The binder covers a largely basic surface on an ester cyclase from unclassified Acidobacteriota. A target helix runs through the middle of the site, presenting threonines and a leucine beside lysine and arginine side chains, and loops on either flank add more positive charge.

Target sequence: MLDSVTRRRRTILMSAENKAIVRRLYGEVWNGRRLEIVNEIISPSHALHDNNTPGSSIGPEHYKRTVTRFLTGFPDLRFSIEDVVAEEEKLAVSWNFSGTHKGKYMGISATNTKVSVDGITIHHIVNGKIMDSYVSWDALGMMQQLGAVPATGKAKDASAP

The starting design is an 81-residue minibinder that lays its third and fourth helices, and the acidic loop between them, across this surface.

Starting sequence: SLEEYKNADNENVEKSPAFFLIKIVFELAEEGEAELEDLPFVFKSFVEIFGKEKFKKALVLAAKELKVDEELVEKVLKKYD

A model of the two together, with the target as the first chain:
Amino acid sequence: MLDSVTRRRRTILMSAENKAIVRRLYGEVWNGRRLEIVNEIISPSHALHDNNTPGSSIGPEHYKRTVTRFLTGFPDLRFSIEDVVAEEEKLAVSWNFSGTHKGKYMGISATNTKVSVDGITIHHIVNGKIMDSYVSWDALGMMQQLGAVPATGKAKDASAP
Amino acid sequence: SLEEYKNADNENVEKSPAFFLIKIVFELAEEGEAELEDLPFVFKSFVEIFGKEKFKKALVLAAKELKVDEELVEKVLKKYD
């Protein structure tokens, strides 16, 4: 059995390592377009659960396709990490996604509208690999900004300069 | 030019991150999840990350492997002359 000092020290190191994995995911993969990093940090059995997509997507190849699908719609996309809360093997990441709608996305042709949407992802990380991710994000807000769905009480001009 | 890049013999380009990313973009376009007319904008953002020459070599080789229409490839290449 580990004493309390050793256990506490190991927990601090694990949290720092897990935060570094998350920074690589958003900074190098999403913002840097470095899809080869996915194979290093995403488990072969990784399950991606997105509140706007039925079921789950499995593995690094599906994750890379998801990243690329967003890039074809929003070539200038960027994630901003707004907060990270870590407890043992779980990290909750509060983030903002921004980009300009320059390509077809989810059946919607380019509107040239800038979007900014918030989301939270909970990552389960074991031995330096992300084992699953639960994403909850404001896809409805994005569609309202694009003019594809009526805004509640306010309209967004999808043809803005 | 397209002809110059079609004759390039650089095996390391086929292992580059740019080559892999470009292939997925073309596959999505083939599946109807991306529009061909949008691809120049998509690839422009990649040029800034990977560098112009490495990107162009990767683009031509990926297009050759996937038998992408040469007119589309030239349209993209023209944007980065």
């Amino acid at each position: 059995m580990l004493d309390s000092v050793t256990r506490r020290r190991r927990t601090i190191l694990m949290s720092a390592e897990n935060k570094a994995i998350v920074r690589r995911l958003y900074g190098e993969v999403w913002n840097g377009r470095r899809l080869e990093i996915v194979n290093e940090i995403i488990s072969p059995s990784h399950a991606l659960h997105d509140n706007n997509t039925p079921g789950s997507s499995i593995g690094p190849e599906h994750y890379k396709r998801t990243v690329t699908r967003f890039l074809t719609g929003f070539p200038d996309l960027r994630f901003s990490i707004e907060d990270v809360v870590a407890e043992e093997e779980k990290l909750a990441v509060s983030w903002n996604f921004s980009g300009t709608h320059k390509g077809k996305y989810m059946g919607i042709s380019a509107t040239n509208t800038k979007v900014s949407v918030d989301g939270i992802t909970i990552h389960h990380i074991v031995n330096g690999k992300i084992m699953d991710s639960y994403v909850s994000w404001d896809a409805l807000g994005m569609m309202q900004q694009l003019g594809a769905v009526p805004a509640t009480g306010k309209a967004k001009d999808a043809s803005a300069p | 030019s397209l002809e110059e890049y079609k004759n390039a013999d650089n095996e390391n380009v086929e292992k580059s991150p740019a080559f892999f990313l470009i292939k997925i973009v073309f596959e999505l376009a083939e599946e109807g999840e991306a529009e061909l007319e949008d691809l120049p904008f998509v690839f422009k953002s990649f040029v800034e990350i990977f560098g112009k020459e490495k990107f162009k070599k990767a683009l031509v080789l990926a297009a050759k492997e996937l038998k992408v229409d040469e007119e589309l490839v030239e349209k993209v290449l023209k944007k980065y002359d």

All structures here are computed, and every verdict on binding is a prediction drawn from those models, not a measurement.

## Mutant 1: Phe46 to Leu

Binder Phe46, on the fourth helix, rests against target Arg33. Changing it to Leu is predicted to improve binding, and this becomes the running best. Leu46 only grazes Arg33, but binder Leu21 now reaches target Leu71, so the smaller side chain may let the neighboring helix settle closer.

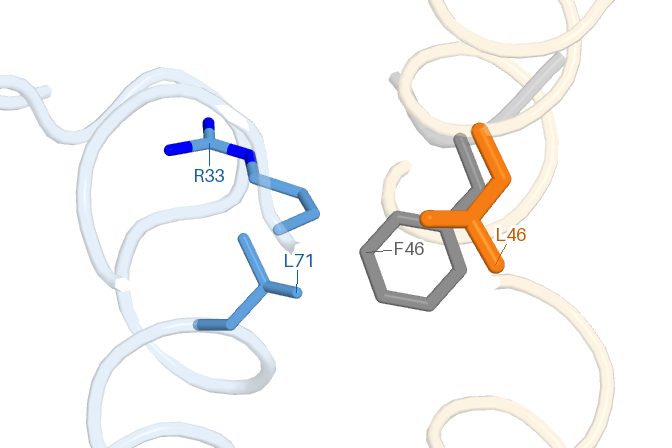
Phe46 to Leu near target Arg33 and Leu71, with the old side chain gray, the new one orange and target residues blue. These views use one predicted model apiece and draw its polar contacts as dashes; the text counts only contacts that most of the models share.

## Mutant 2: Val25 to His, Asp38 to His

Binder Val25 sits on target Thr72, while binder Asp38 lies against target Gly103 and hydrogen-bonds to the backbone of Lys104. With His at both, the mutant comes out far behind in the prediction. No reliable binding mode emerges; crowding at Thr72 or loss of the hydrogen bond could be responsible.

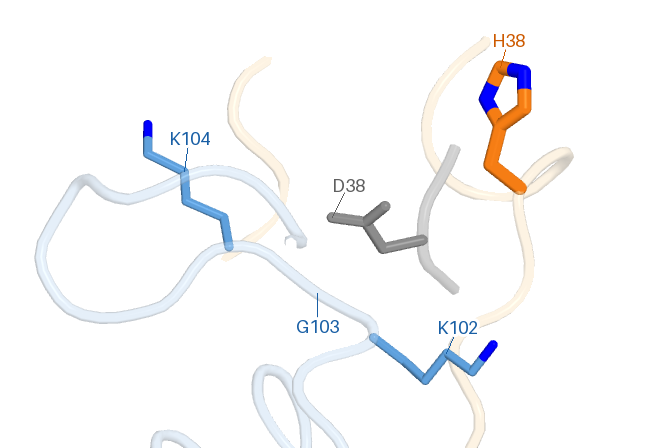
Asp38 to His, overlaid on the earlier pose beside target Lys102, Gly103 and Lys104.

## Mutant 3: Val25 to Leu, Val42 to Glu

These binder valines converge on target Thr72 from different helices. The calculation strongly disfavors the pair of changes and cannot place the binder with confidence. Burying a carboxylate is a plausible cost, though the longer Leu may also fit poorly.

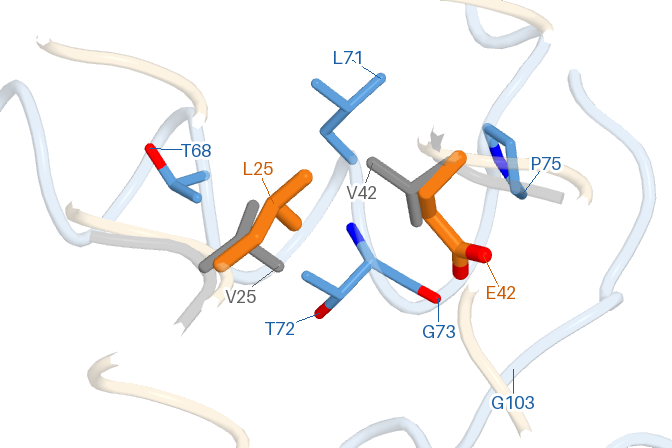
Val25 to Leu and Val42 to Glu, overlaid on the earlier pose around target Thr68, Leu71, Thr72 and Pro75.

## Mutant 4: Leu28 to Gln

On the binder's third helix, Leu28 lies across target Thr68 and Arg69. Gln here is predicted to destabilize the complex severely, leaving its geometry uncertain. The two side chains are similar in size, which suggests that this spot needs a nonpolar one.

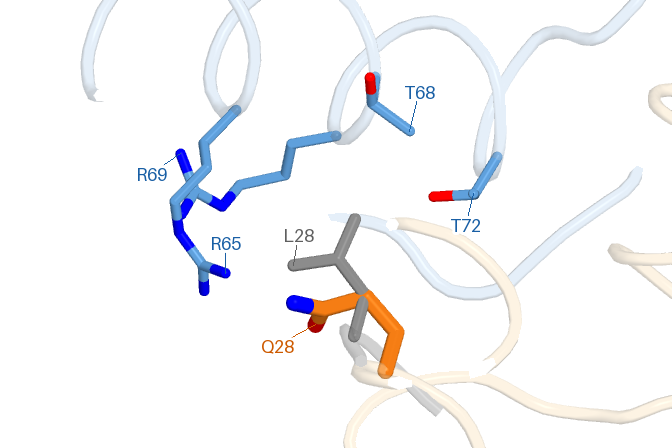
Leu28 to Gln, overlaid on the earlier pose near target Thr68 and Arg69.

## Mutant 5: Phe41 to Asp

In the running best, Phe41 leans on target Pro75 and Lys102. Asp is predicted to impair binding greatly. The model settles on no clear arrangement, perhaps because a short carboxylate cannot replace a ring against proline and the lysine's carbon chain.

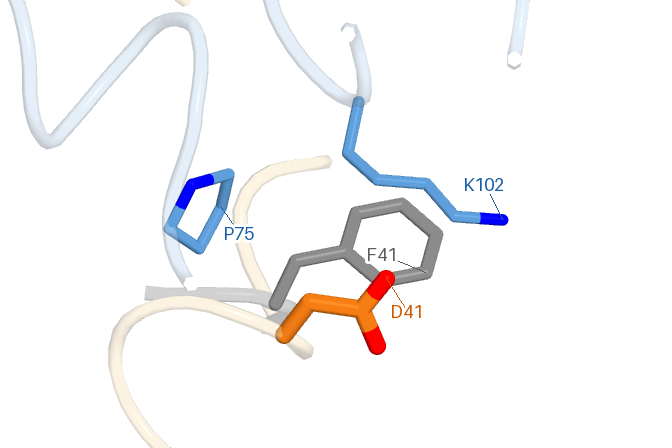
Phe41 to Asp, overlaid on the earlier pose beside target Pro75 and Lys102.

## Mutant 6: Phe20 to Val, Phe50 to Met

Binder Phe20 touches target Glu36 at this stage, and binder Phe50 touches target Arg33. Replacing both rings is heavily disfavored by the calculation, and the docking becomes unreliable. Lost packing or valine's poor helix propensity could contribute, but the two changes cannot be separated.

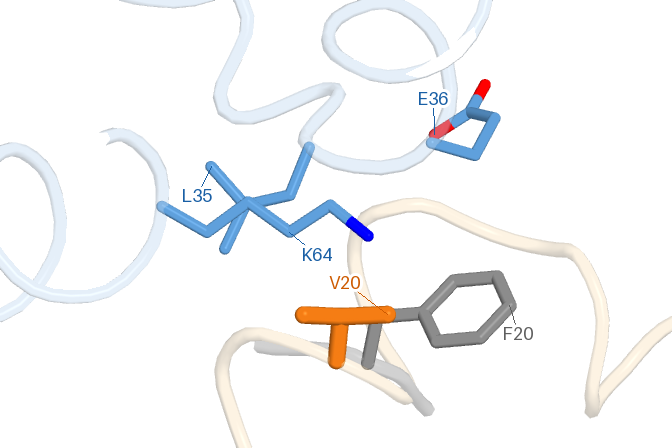
Phe20 to Val, overlaid on the earlier pose near target Leu35, Glu36 and Lys64.

## Mutant 7: Ile49 to Asp

Binder Ile49 also lies against target Arg33. With Asp, predicted binding is essentially unchanged, and the running best keeps Ile. Asp49 forms a salt bridge to Arg33, which probably just repays the lost packing and the cost of desolvating the charges.

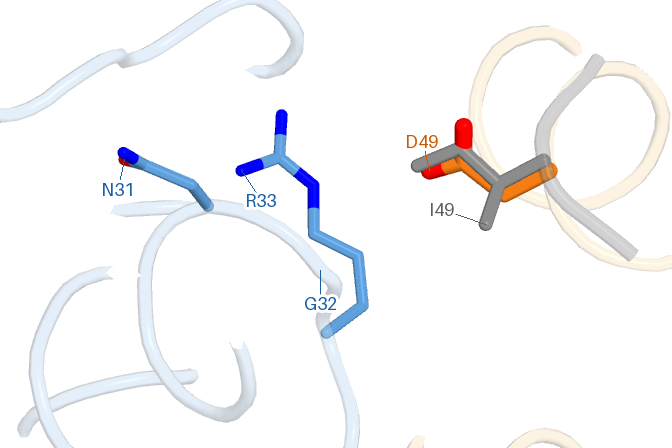
Ile49 to Asp beside target Asn31, Gly32 and Arg33.

## Mutant 8: Phe41 to Glu

Glu now replaces the binder ring that covers target Pro75 and Lys102. The prediction puts this mutant far behind, with no dependable placement. Even a longer acid, which could in principle pair with the lysine, seems a poor substitute for nonpolar surface.

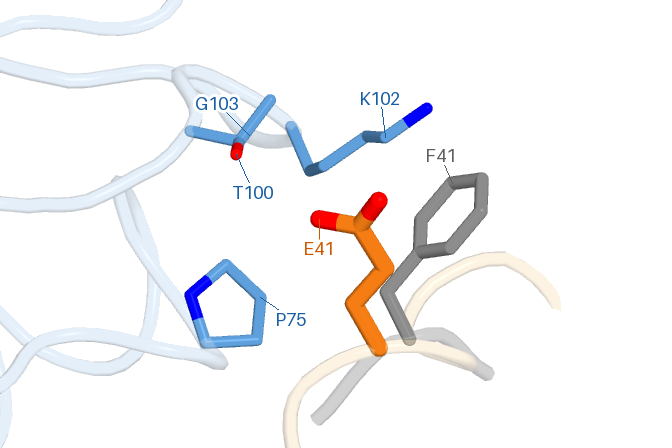
Phe41 to Glu, overlaid on the earlier pose near target Pro75 and Lys102.

## Mutant 9: Ile49 to Thr, Leu72 to Tyr

Binder Ile49 contacts target Arg33, whereas Leu72, on the binder's sixth helix, has no lasting contact with the target. Together the changes are predicted to stabilize the complex, and both join Leu46 in the running best. Thr49 still rests on Arg33 and Tyr72 stays off the interface, so the contacts neither explain the gain nor assign it to one change.

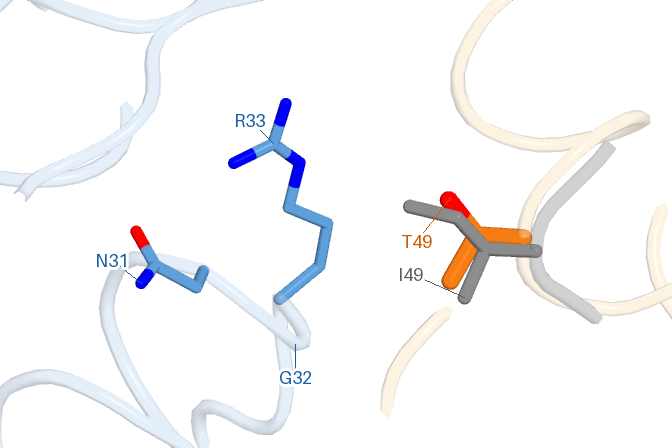
Ile49 to Thr beside target Asn31, Gly32 and Arg33.

## Mutant 10: Glu33 to Trp

From the binder's loop, Glu33 forms salt bridges with target Arg65 and Arg69. Trp is strongly disfavored by the calculation, which yields no trustworthy complex. Presumably the arginine pair needs a countercharge that the bulky, neutral ring cannot supply.

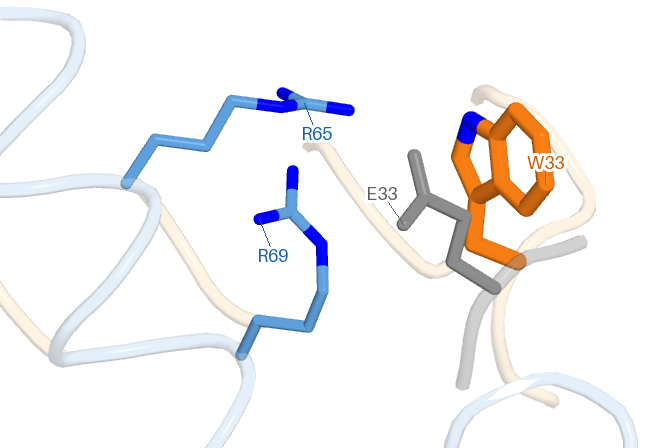
Glu33 to Trp, overlaid on the earlier pose beside target Arg65 and Arg69.

## Mutant 11: Ala34 to Gly

The methyl group of binder Ala34 touches target Thr72. Removing it is predicted to impair binding sharply. Gly34 makes no steady contact, and the losses spread: binder Val25 leaves target Thr72, binder Val42 leaves target Leu71, and binder Glu33 loses target Arg65, although binder Phe20 picks up target Glu36. A small cavity and a more flexible loop may loosen the whole center.

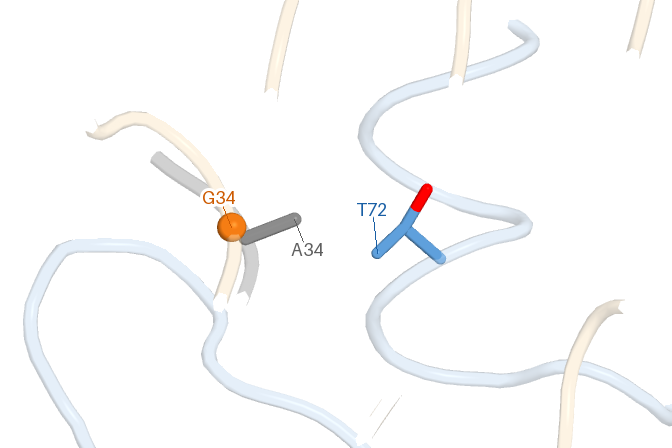
Ala34 to Gly next to target Thr72.

## Mutant 12: Phe41 to Asp on a new background

Binder Phe41, still on target Pro75 and Lys102, changes to Asp with Thr49 and Tyr72 now present. The mutant comes out behind in the prediction, though less dramatically than before. Asp41 keeps both neighbors and binder Val42 gains target Pro75, but binder Glu33 loses its bridge to target Arg65. The acid likely packs less effectively than the ring.

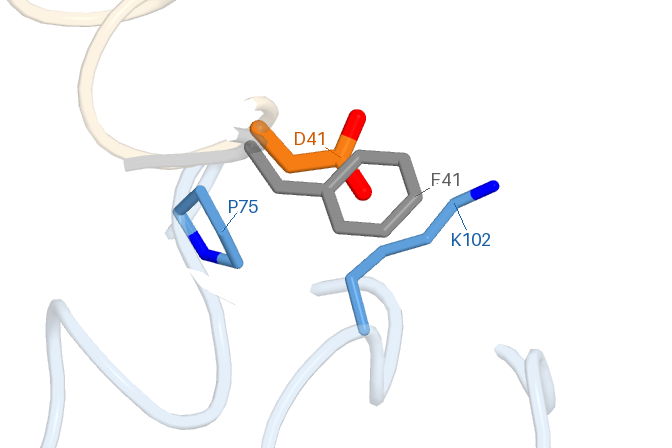
Phe41 to Asp beside target Pro75 and Lys102.

## Mutant 13: Glu33 to Gln, Ala34 to Ser

Binder Glu33 pairs with target Arg65 and Arg69, and its neighbor Ala34 meets target Thr72. These two changes are predicted to destabilize the complex greatly. Gln33 merely brushes target Arg69 and Lys104, and Ser34 hardly reaches Thr72. Both the missing charge and the added hydroxyl may matter.

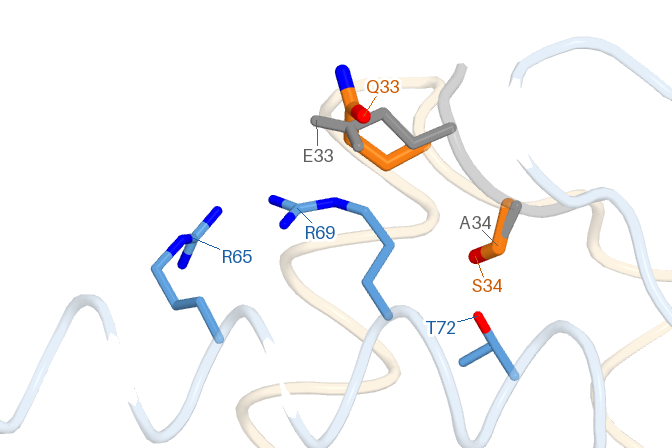
Glu33 to Gln and Ala34 to Ser near target Arg65, Arg69 and Thr72.

## Mutant 14: Thr49 to His

Binder Thr49 rests on target Arg33. With His there, the mutant falls far behind in the prediction and has no well-defined pose. Since Ile, Asp and Thr are all accommodated, the ring's bulk or shape is a likelier problem than its polarity.

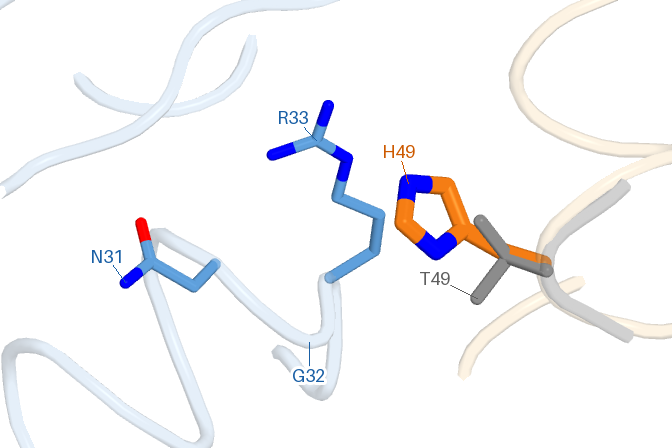
Thr49 to His, overlaid on the earlier pose near target Asn31, Gly32 and Arg33.

## Mutant 15: Phe20 to Glu

In the current running best, Phe20 has no consistent partner on the target. Glu is favored by the calculation and is carried forward. It lies along target Lys64 and forms a salt bridge with it, which apparently outweighs repulsion from nearby target Glu61.

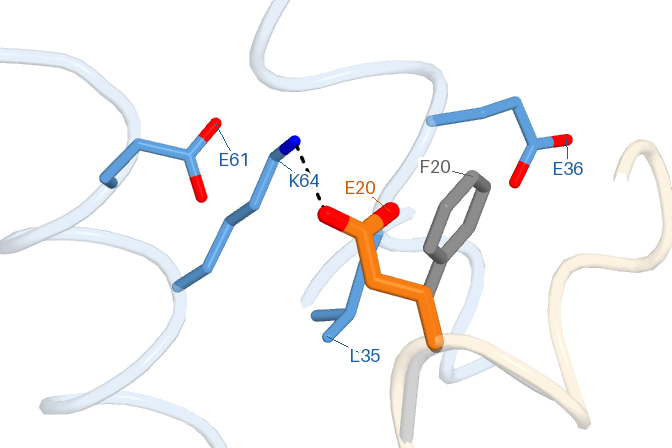
Phe20 to Glu among target Leu35, Glu36, Glu61 and Lys64.

## Mutant 16: Val25 to Tyr

Binder Val25, on target Thr72, is changed alone this time. Tyr is predicted to impair binding severely, and no convincing pose remains. Every mutant with a larger residue here fares badly, suggesting a tight space, though only this one isolates the position.

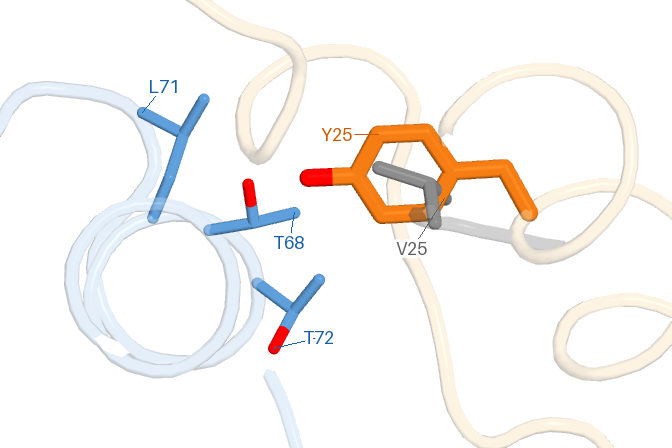
Val25 to Tyr, overlaid on the earlier pose near target Thr68, Leu71 and Thr72.

## Mutant 17: Pro17 to Phe

Pro17, early in the binder's third helix, touches target Glu36. Phe comes out about level in the prediction and is not kept. The ring contacts target Arg34 as well as Glu36, while binder Leu46 gains target Arg33 and binder Phe50 gains Arg34. These added contacts may be too exposed to contribute much.

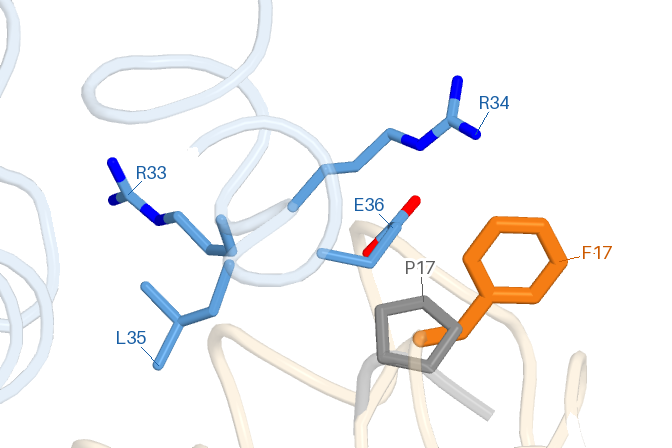
Pro17 to Phe beside target Arg33, Arg34, Leu35 and Glu36.

## The overall best and what the target wants

Mutant 15 ranks best, far ahead of the start in the prediction and with a confidently modeled interface. It carries Phe20 to Glu, Phe46 to Leu, Ile49 to Thr and Leu72 to Tyr.

Final sequence: SLEEYKNADNENVEKSPAFELIKIVFELAEEGEAELEDLPFVFKSLVETFGKEKFKKALVLAAKELKVDEEYVEKVLKKYD

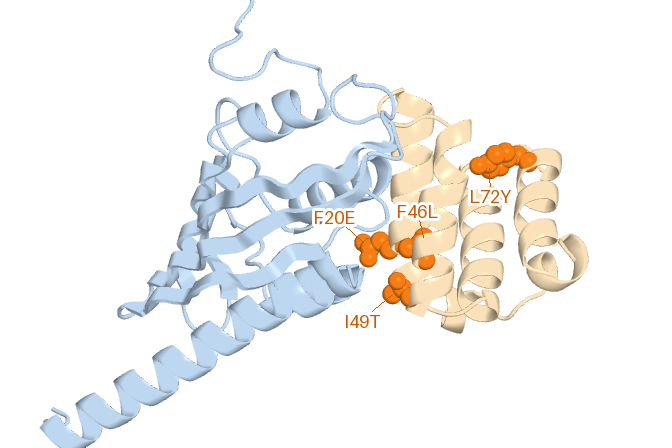
The final complex, with the target pale blue, the binder pale orange and side chains that differ from the start as orange spheres.

The predictions favor a snug, nonpolar center, with binder Val25, Ala34 and Val42 around target Thr72, binder Leu28 across target Thr68 and Arg69, and binder Phe41 on target Pro75 and Lys102. They disfavor extra bulk at binder position 25, Gln at 28, Gly at 34 and acids at 41.

Around that center, the preferred model sets acids against the target's bases: Glu20 with Lys64, and Glu33 with Arg65 and Arg69. Binder Glu27 and Glu31 also pair with target Arg65, and binder Glu35 and Asp38 hold target Lys104, though none of these four is tested alone.

Near target Arg33, the calculation prefers modest size, with Leu over Phe at binder position 46 and Thr over His at 49. An extra salt bridge or ring at this edge does not necessarily improve predicted binding, so the priority is to preserve the close central fit and the acids around it.